The target is a lipocalin family protein from Acidobacteriaceae.

Target sequence: MLKQMRETIGIGFMCLSLLALPSAIQSQTVTPVPKLDLYKFTGTWYEIARYPNKRQKHCTSDATILIAKGDKTDHIQIVSSCETKTPYADVKNGTGKAQDKSGDGKLKVSYMWPFTSKYWVLGYGENYSWLLIGSPNHKNLWILSKTPSLKPELLSEIQARATAEGFSLAKLVITRQTAR

Starting minibinder sequence: SAKEEADRKFNRQQRRLAEIRVLSKGKAPAEMEALYAEYDAVKGDAKKGQAFFDKHFDRLEEFLAELEQ

The two are predicted to dock like this:
Amino acid sequence: MLKQMRETIGIGFMCLSLLALPSAIQSQTVTPVPKLDLYKFTGTWYEIARYPNKRQKHCTSDATILIAKGDKTDHIQIVSSCETKTPYADVKNGTGKAQDKSGDGKLKVSYMWPFTSKYWVLGYGENYSWLLIGSPNHKNLWILSKTPSLKPELLSEIQARATAEGFSLAKLVITRQTAR
Amino acid sequence: SAKEEADRKFNRQQRRLAEIRVLSKGKAPAEMEALYAEYDAVKGDAKKGQAFFDKHFDRLEEFLAELEQ
């Protein structure tokens, strides 16, 4: 097989590999959704997958996030929770706000003042059944869902959307969700 | 095991309380604010935290149901 493919690839590689190979992972501008409905954005979300990150380094399973309205227009309150190796859940409170008045998917989130991070909503499913959230520097990525799991086909579609925005899937960790 | 189930229950209760506190911010009755303070005083101790929920979690769930109406 490899020997036969190498001989075929000698000609076909020049035709197919040079023309059909997309660029590998490259840094690209991250595109937030043009409109974020804060009513549909609020609620409890199950984490389906994430990039490893400092805030969640102790999480072993069952990561969830509550998003609730904040005290001001375009502000949100956040409760991030997960199971750990200890009898204590890792529960962190955060706040967020729209990055500007456009109504788009750009948010700034803080779990400890004065530090903020850019969290941009890159996509969502019908009736906000799932969310894709990433940072513009490609260092953070989350897939969230109203349900604790997604059908493999849907998960693959969301991952392809992340790849189109320049996010590598190699770092993506699938979050274990157990019965609640 | 029974220990693993108890730990999972305790973790779920901790998450629930944190959610209730956020959903009720600025509008929690004095009774609930007192429960929040009581938990804060013991949350660093797993046995005391579990005892707190054994005593109060039903009331916290009742309040959550009221908030969701």
């Amino acid at each position: 097989m490899l020997k036969q493919m190498r001989e075929t690839i000698g000609i076909g590689f020049m035709c197919l590999s040079l023309l059909a190979l997309p660029s590998a992972i490259q840094s690209q501008t991250v595109t937030p959704v043009p409109k974020l409905d804060l009513y549909k954005f609020t609620g409890t979300w199950y984490e389906i997958a994430r990039y490893p990150n400092k805030r969640q380094k102790h999480c072993t399973s069952d990561a969830t996030i509550l998003i609730a309205k904040g005290d001001k227009t375009d502000h949100i309150q956040i409760v991030s929770s997960c199971e750990t190796k200890t009898p204590y859940a890792d529960v962190k409170n955060g706040t967020g706000k729209a990055q500007d008045k456009s109504g788009d998917g750009k948010l700034k989130v803080s779990y400890m003042w004065p530090f903020t991070s850019k969290y941009w909503v890159l996509g969502y499913g019908e009736n906000y059944s799932w969310l894709l959230i990433g940072s513009p520097n490609h260092k953070n990525l989350w897939i969230l869902s109203k349900t604790p799991s997604l059908k493999p086909e849907l998960l693959s579609e969301i991952q392809a959307r992340a790849t189109a925005e320049g996010f590598s899937l190699a770092k993506l960790v699938i979050t274990r969700q157990t019965a609640r | 095991s029974a220990k693993e189930e108890a730990d999972r229950k305790f973790n779920r209760q901790q998450r629930r309380l944190a959610e209730i506190r956020v959903l009720s911010k600025g509008k929690a009755p004095a009774e609930m604010e007192a429960l929040y303070a009581e938990y804060d005083a013991v949350k660093g101790d797993a046995k005391k935290g579990q005892a707190f929920f054994d005593k109060h979690f039903d009331r916290l769930e009742e309040f959550l149901a009221e908030l969701e109406q």

All structures and binding effects here are model predictions, so experiments might show something different.

## Step 1: R15L

R15L ranks about level with the starting design, which remains the baseline. Arg15, on the binder's first helix, packs against Ser81 on a target strand, and leucine does the same. In this pose, a neutral hydrocarbon side chain appears to serve about as well as a charged one.

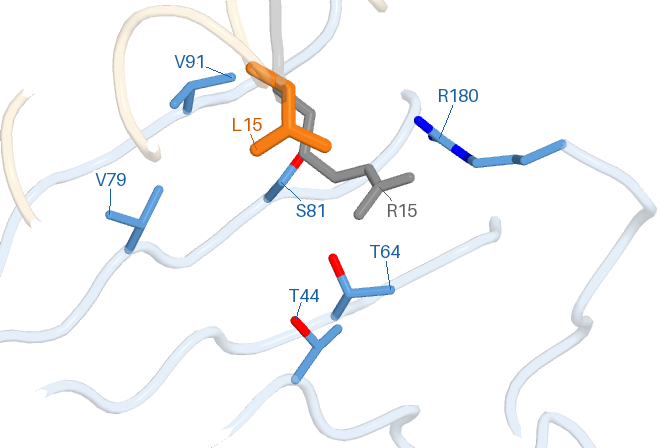
R15L beside target Thr64, Val79 and Ser81, with the old side chain in gray, the new one in orange and target residues in blue. Only one of the repeated predictions is pictured each time, with dashes for its possible hydrogen bonds; some don't hold up in repeat predictions, and the text doesn't count them.

## Step 2: L23W

L23W is predicted to impair binding and is dropped. Leu23, near the end of the binder's first helix, rests on target Leu66 in a simple hydrophobic pairing. With tryptophan, the model cannot place the binder reliably. The indole may be too bulky here, though there are no dependable new contacts to check that against.

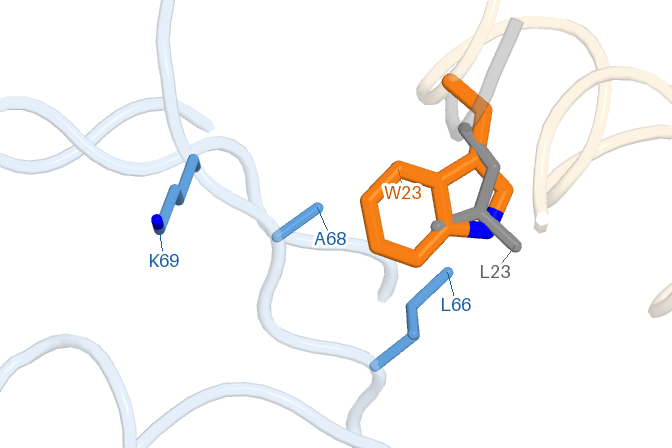
L23W with target Leu66, Ala68 and Lys69.

## Step 3: F10I

With F10I the modelled interface deteriorates, so phenylalanine stays. Binder Phe10 lies against Tyr88 in a target loop, and the isoleucine variant has no well-defined binding mode. Both side chains are hydrophobic, which suggests that a flat aromatic ring suits the tyrosine better than a shorter, branched group.

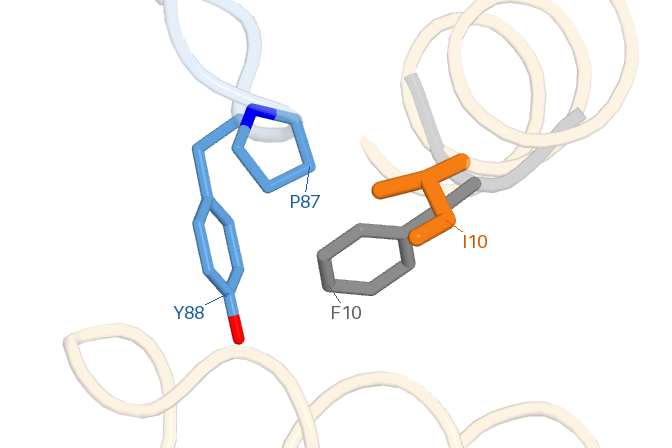
F10I next to target Pro87 and Tyr88.

## Step 4: A46S

A46S makes no appreciable difference to predicted binding and is not kept. Ala46, on the binder's third helix, packs against target Tyr88 and hydrogen-bonds to it through its own backbone. Serine preserves both interactions, and its hydroxyl finds no additional partner on the target.

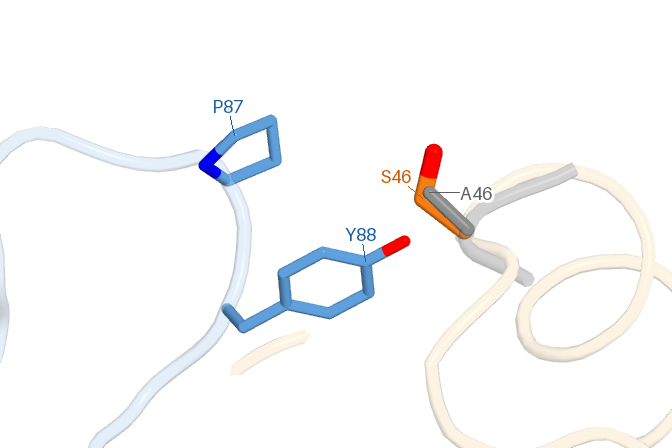
A46S near target Pro87 and Tyr88.

## Step 5: N11M/A18Y/K43M/A46L

The combination N11M/A18Y/K43M/A46L ranks alongside the baseline, which stands. Binder Asn11 hydrogen-bonds to target Glu83 and the Ala89 backbone. Methionine gives up those bonds but packs more broadly, across Glu83, Pro87, Tyr88 and Ala89. Binder Ala18 only grazes target Val79 and Val91, whereas tyrosine lies against both and reaches Asn93.

Neither Met43 nor Leu46 holds a lasting target contact, so the faint touch of Lys43 and the firmer hold of Ala46 on target Tyr88 disappear. The pose also shifts, bringing binder Arg8 against target Glu83 and near Arg176, and letting binder Gln14 bond to the Ala89 backbone. Gains and losses may cancel, but the individual effects cannot be separated.

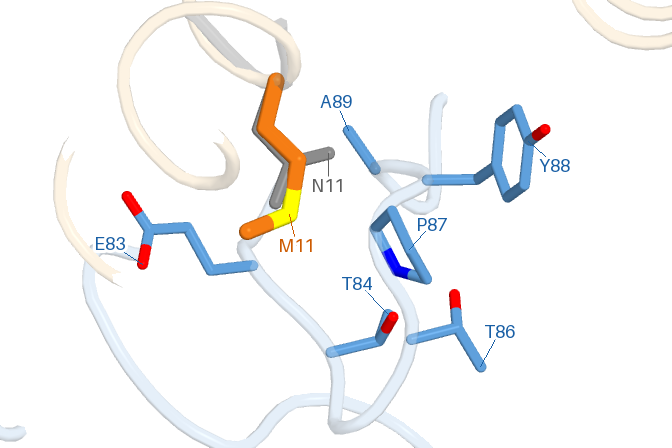
N11M with target Glu83, Pro87, Tyr88 and Ala89.

## Step 6: D7F

Predicted binding is essentially unchanged by D7F, and Asp7 is retained. Early in the binder's first helix, aspartate and phenylalanine each pack against target Pro87. Aromatic rings often pair well with proline, but this one picks up no further partner and brings no evident benefit.

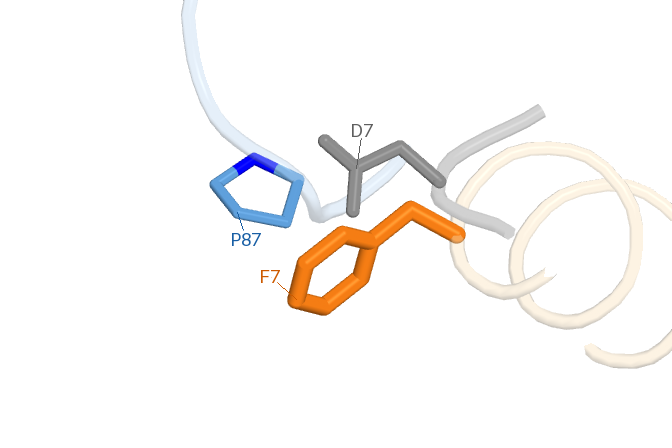
D7F beside target Pro87.

## Step 7: V22Y

V22Y is predicted to boost binding greatly and becomes the new baseline. Val22, late in the binder's first helix, packs on the target strand residues Gln77 and Val79. Tyrosine keeps these contacts, extends to Asn93 and hydrogen-bonds to the Gly94 backbone. A ring that spans the sheet and ends in a hydroxyl plausibly suits this partly polar surface.

Distant contacts change too, so the gain may not be wholly local. Binder Arg8 forms a salt bridge with target Glu83 and a hydrogen bond with Thr178, while approaching the positively charged Arg176. Binder Asn11 loses its bond to the target's Ala89 backbone.

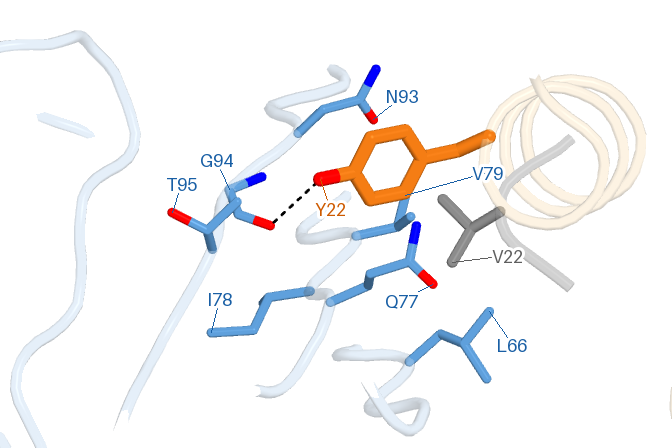
V22Y among target Gln77, Val79, Asn93 and Gly94.

## Step 8: R15K

The modelled interface deteriorates sharply with R15K, which is discarded. In the current baseline, binder Arg15 is more engaged than at the start. It hydrogen-bonds to target Thr64 and Ser81 and to the backbones of Asp62 and Ser81, and packs on Ser81, Cys82 and Ala89. Lysine keeps the side-chain bonds but loses the backbone bonds and the Cys82 contact.

Binder Asp7, Asn11 and Asp45 also lose contacts with the target's Pro87–Ala89 loop, although binder Leu23 gains one with Gln77. Since leucine was tolerated earlier, lost bonds alone may not explain the drop. Lysine's compact charge could be harder to accommodate than either a spread-out guanidinium charge or none.

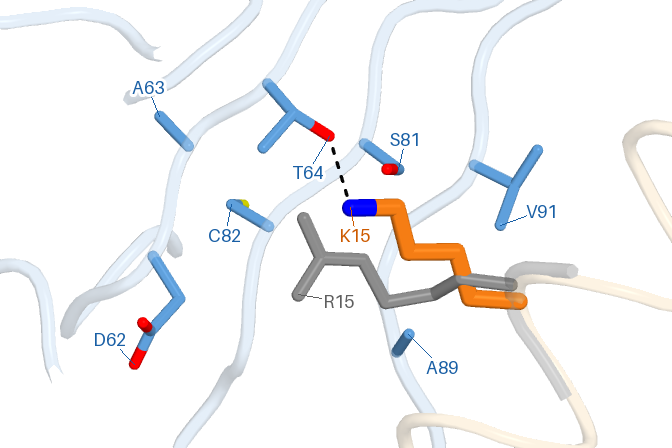
R15K with target Asp62, Thr64, Ser81, Cys82 and Ala89.

## Step 9: R8H

R8H ranks higher and is carried forward together with Tyr22. On the binder's first helix, Arg8 pairs with target Glu83 and bonds to Thr178, but sits close to the like charge of Arg176. Histidine instead hydrogen-bonds to and packs against both Glu83 and Arg180.

A mostly neutral imidazole may fit this patch of mixed charges by offering polar contacts without the repulsion. The gain comes despite the loss of the salt bridge and of hydrogen bonds from binder Asn11 and Asp45 to target Pro87 and Tyr88, respectively.

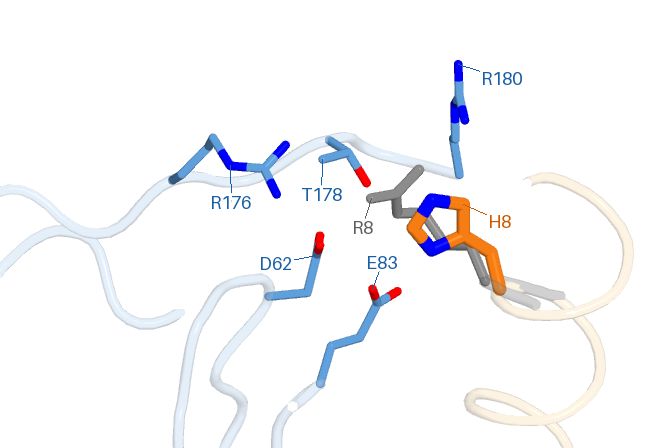
R8H near target Glu83, Arg176, Thr178 and Arg180.

## Step 10: D7V/R15K/E19F/G44N

D7V/R15K/E19F/G44N is predicted to diminish binding severely, leaving the baseline in place. The variant has no trustworthy pose, so only the old contacts can be described. Binder Asp7 packs on target Pro87, Arg15 bonds around Ser81, Glu19 lies on Leu66 and Val79, and the backbone of Gly44, in a binder loop, bonds to Tyr88. R15K is a likely contributor given its effect alone, but the other mutations may share responsibility.

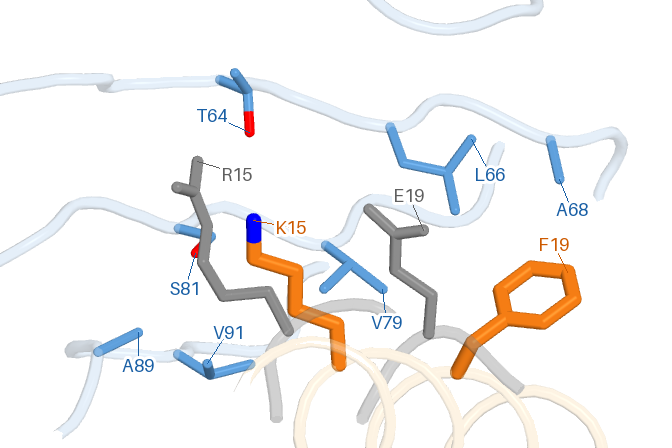
R15K and E19F with target Thr64, Leu66, Val79 and Ser81.

## Step 11: N11Q/Y22V/K27R/D54A

With N11Q/Y22V/K27R/D54A the modelled interface improves, and the whole set enters the baseline, which still carries His8. Binder Asn11 by now only packs on target Glu83 and Ala89. Glutamine, one methylene longer, also reaches Pro87 and Tyr88 and hydrogen-bonds to the backbones of Thr84 and Thr86. Binder Arg15 gains a salt bridge with target Glu83.

Returning to Val22 gives up the contacts with target Asn93 and Gly94. Binder His8, Ala18 and Lys43 also lose contacts with target Arg180, Val91 and Tyr88, respectively. Binder positions 27 and 54 have no persistent target partner before or after. Glutamine's fit into the loop is a plausible source of the gain, but no variant isolates it. Tyr22, so helpful earlier, is evidently not required in this combination.

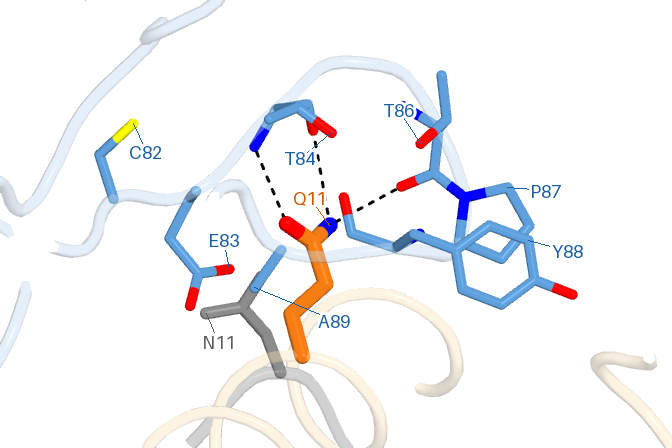
N11Q with target Glu83, Thr84, Thr86, Pro87, Tyr88 and Ala89.

## Step 12: R15I

R15I leaves the ranking about where it was, so Arg15 stays. Isoleucine packs on target Ser81 and Ala89 but gives up arginine's hydrogen bonds, its Cys82 contact and its Glu83 salt bridge. Binder Gln11 gains a bond to the target's Ala89 backbone. As with leucine, nonpolar packing seems sufficient, perhaps because arginine's polar bonds largely repay the cost of removing water from its charge.

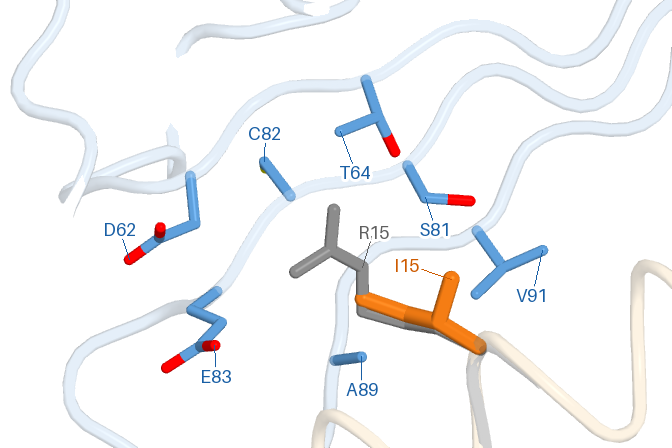
R15I with target Asp62, Thr64, Ser81, Glu83 and Ala89.

## Step 13: D7G/A18V/E19Y/L23Y

D7G/A18V/E19Y/L23Y ranks lower and is set aside. On the binder's first helix, Val18 packs on target Val79 and Val91, which alanine hardly reaches. However, Gly7 loses target Pro87, Tyr19 keeps Leu66 but loses Val79, and Tyr23 no longer holds Leu66.

Binder Val22 trades target Val79 for Leu66, and Arg15 loses its Glu83 salt bridge and Ser81 backbone bond, while binder Arg12 gains contacts with target Arg180. The result is consistent with large rings fitting poorly at position 23, though glycine could also loosen the helix.

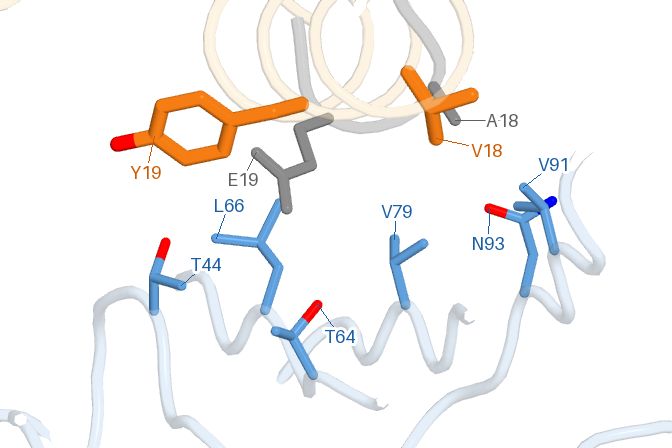
E19Y and A18V with target Leu66, Val79 and Val91.

## Step 14: F10Y/Q11M/R15E/D45S

F10Y/Q11M/R15E/D45S is predicted to impair binding heavily and is not adopted. No convincing bound arrangement emerges. In the baseline, binder Phe10 packs on target Pro87 and Tyr88, Gln11 bonds to that loop's backbone, Arg15 pairs with Glu83, and Asp45 just brushes Tyr88. Methionine cannot reproduce glutamine's bonds, and Glu15 would bring negative charge near target Asp62 and Glu83. Either could matter, but neither is tested alone.

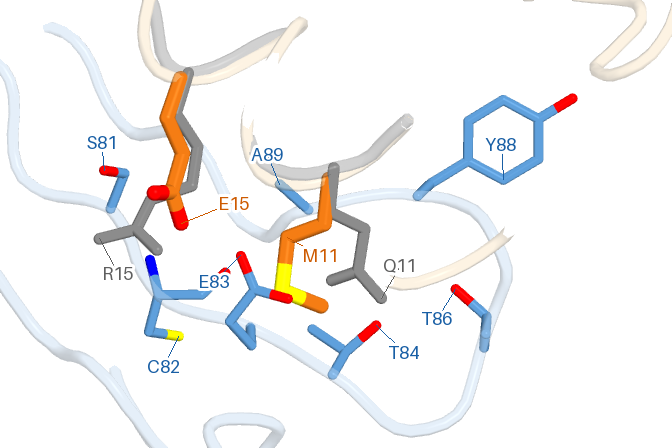
Q11M and R15E, with the variant laid onto the baseline's pose, near target Ser81, Glu83, Thr84 and Thr86.

## Step 15: V22H

Predicted binding diminishes with V22H, so valine is kept. At binder position 22, histidine retains the packing on target Gln77 and Val79 and adds Asn93, as tyrosine did, but makes no bond to Gly94. The contacts do not account for the decline. Possibly a polar ring over Val79 is costly without a compensating hydrogen bond.

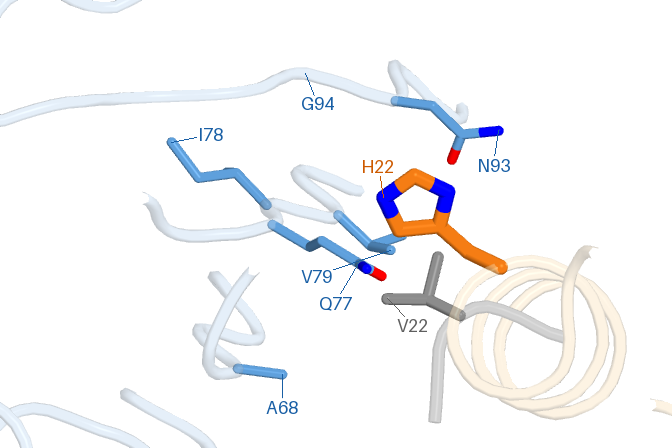
V22H with target Gln77, Val79, Asn93 and Gly94.

## What the predictions favor

The best design is the one from step 11, carrying R8H/N11Q/K27R/D54A. It ranks far higher than the start and has a confidently predicted interface.

Final sequence: SAKEEADHKFQRQQRRLAEIRVLSKGRAPAEMEALYAEYDAVKGDAKKGQAFFAKHFDRLEEFLAELEQ

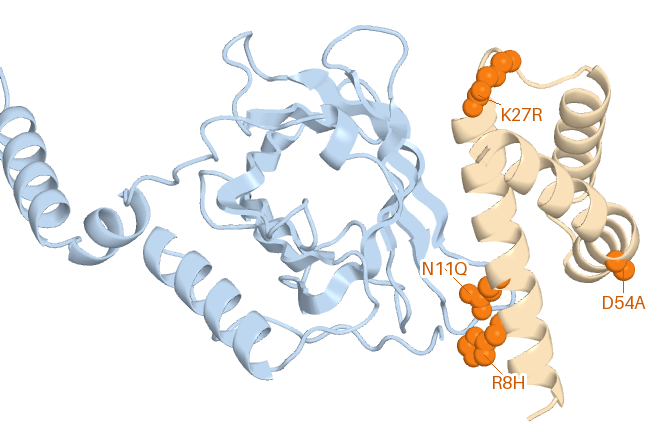
The whole final complex, with the target in pale blue, the binder in pale orange and side chains that differ from the start as orange spheres.

The predictions favor a binder helix that grips the target's Glu83–Ala89 loop and continues across the neighboring strands. At the loop, they favor phenylalanine at binder position 10 against Pro87 and Tyr88, and histidine over arginine at position 8 beside Glu83. Glutamine at 11 bonds to the loop backbone, though its benefit is seen only in combination. Binder Gln14 and the backbones of Gly44 and Ala46 complete this grip, with serine tolerated at 46. Position 7 accepts aspartate or phenylalanine.

Over the strands, binder position 15 accepts arginine or a branched hydrophobic side chain against target Ser81. Binder Glu19, Val22 and Leu23 cover target Leu66, Gln77 and Val79, and tyrosine at 22 is strongly favored in the one setting where it is introduced alone.

The substitutions to avoid in the binder are isoleucine at 10, lysine at 15, histidine at 22 and tryptophan at 23. Glutamate at 15 and tyrosine at 23 are also suspect, although they appear only alongside other mutations.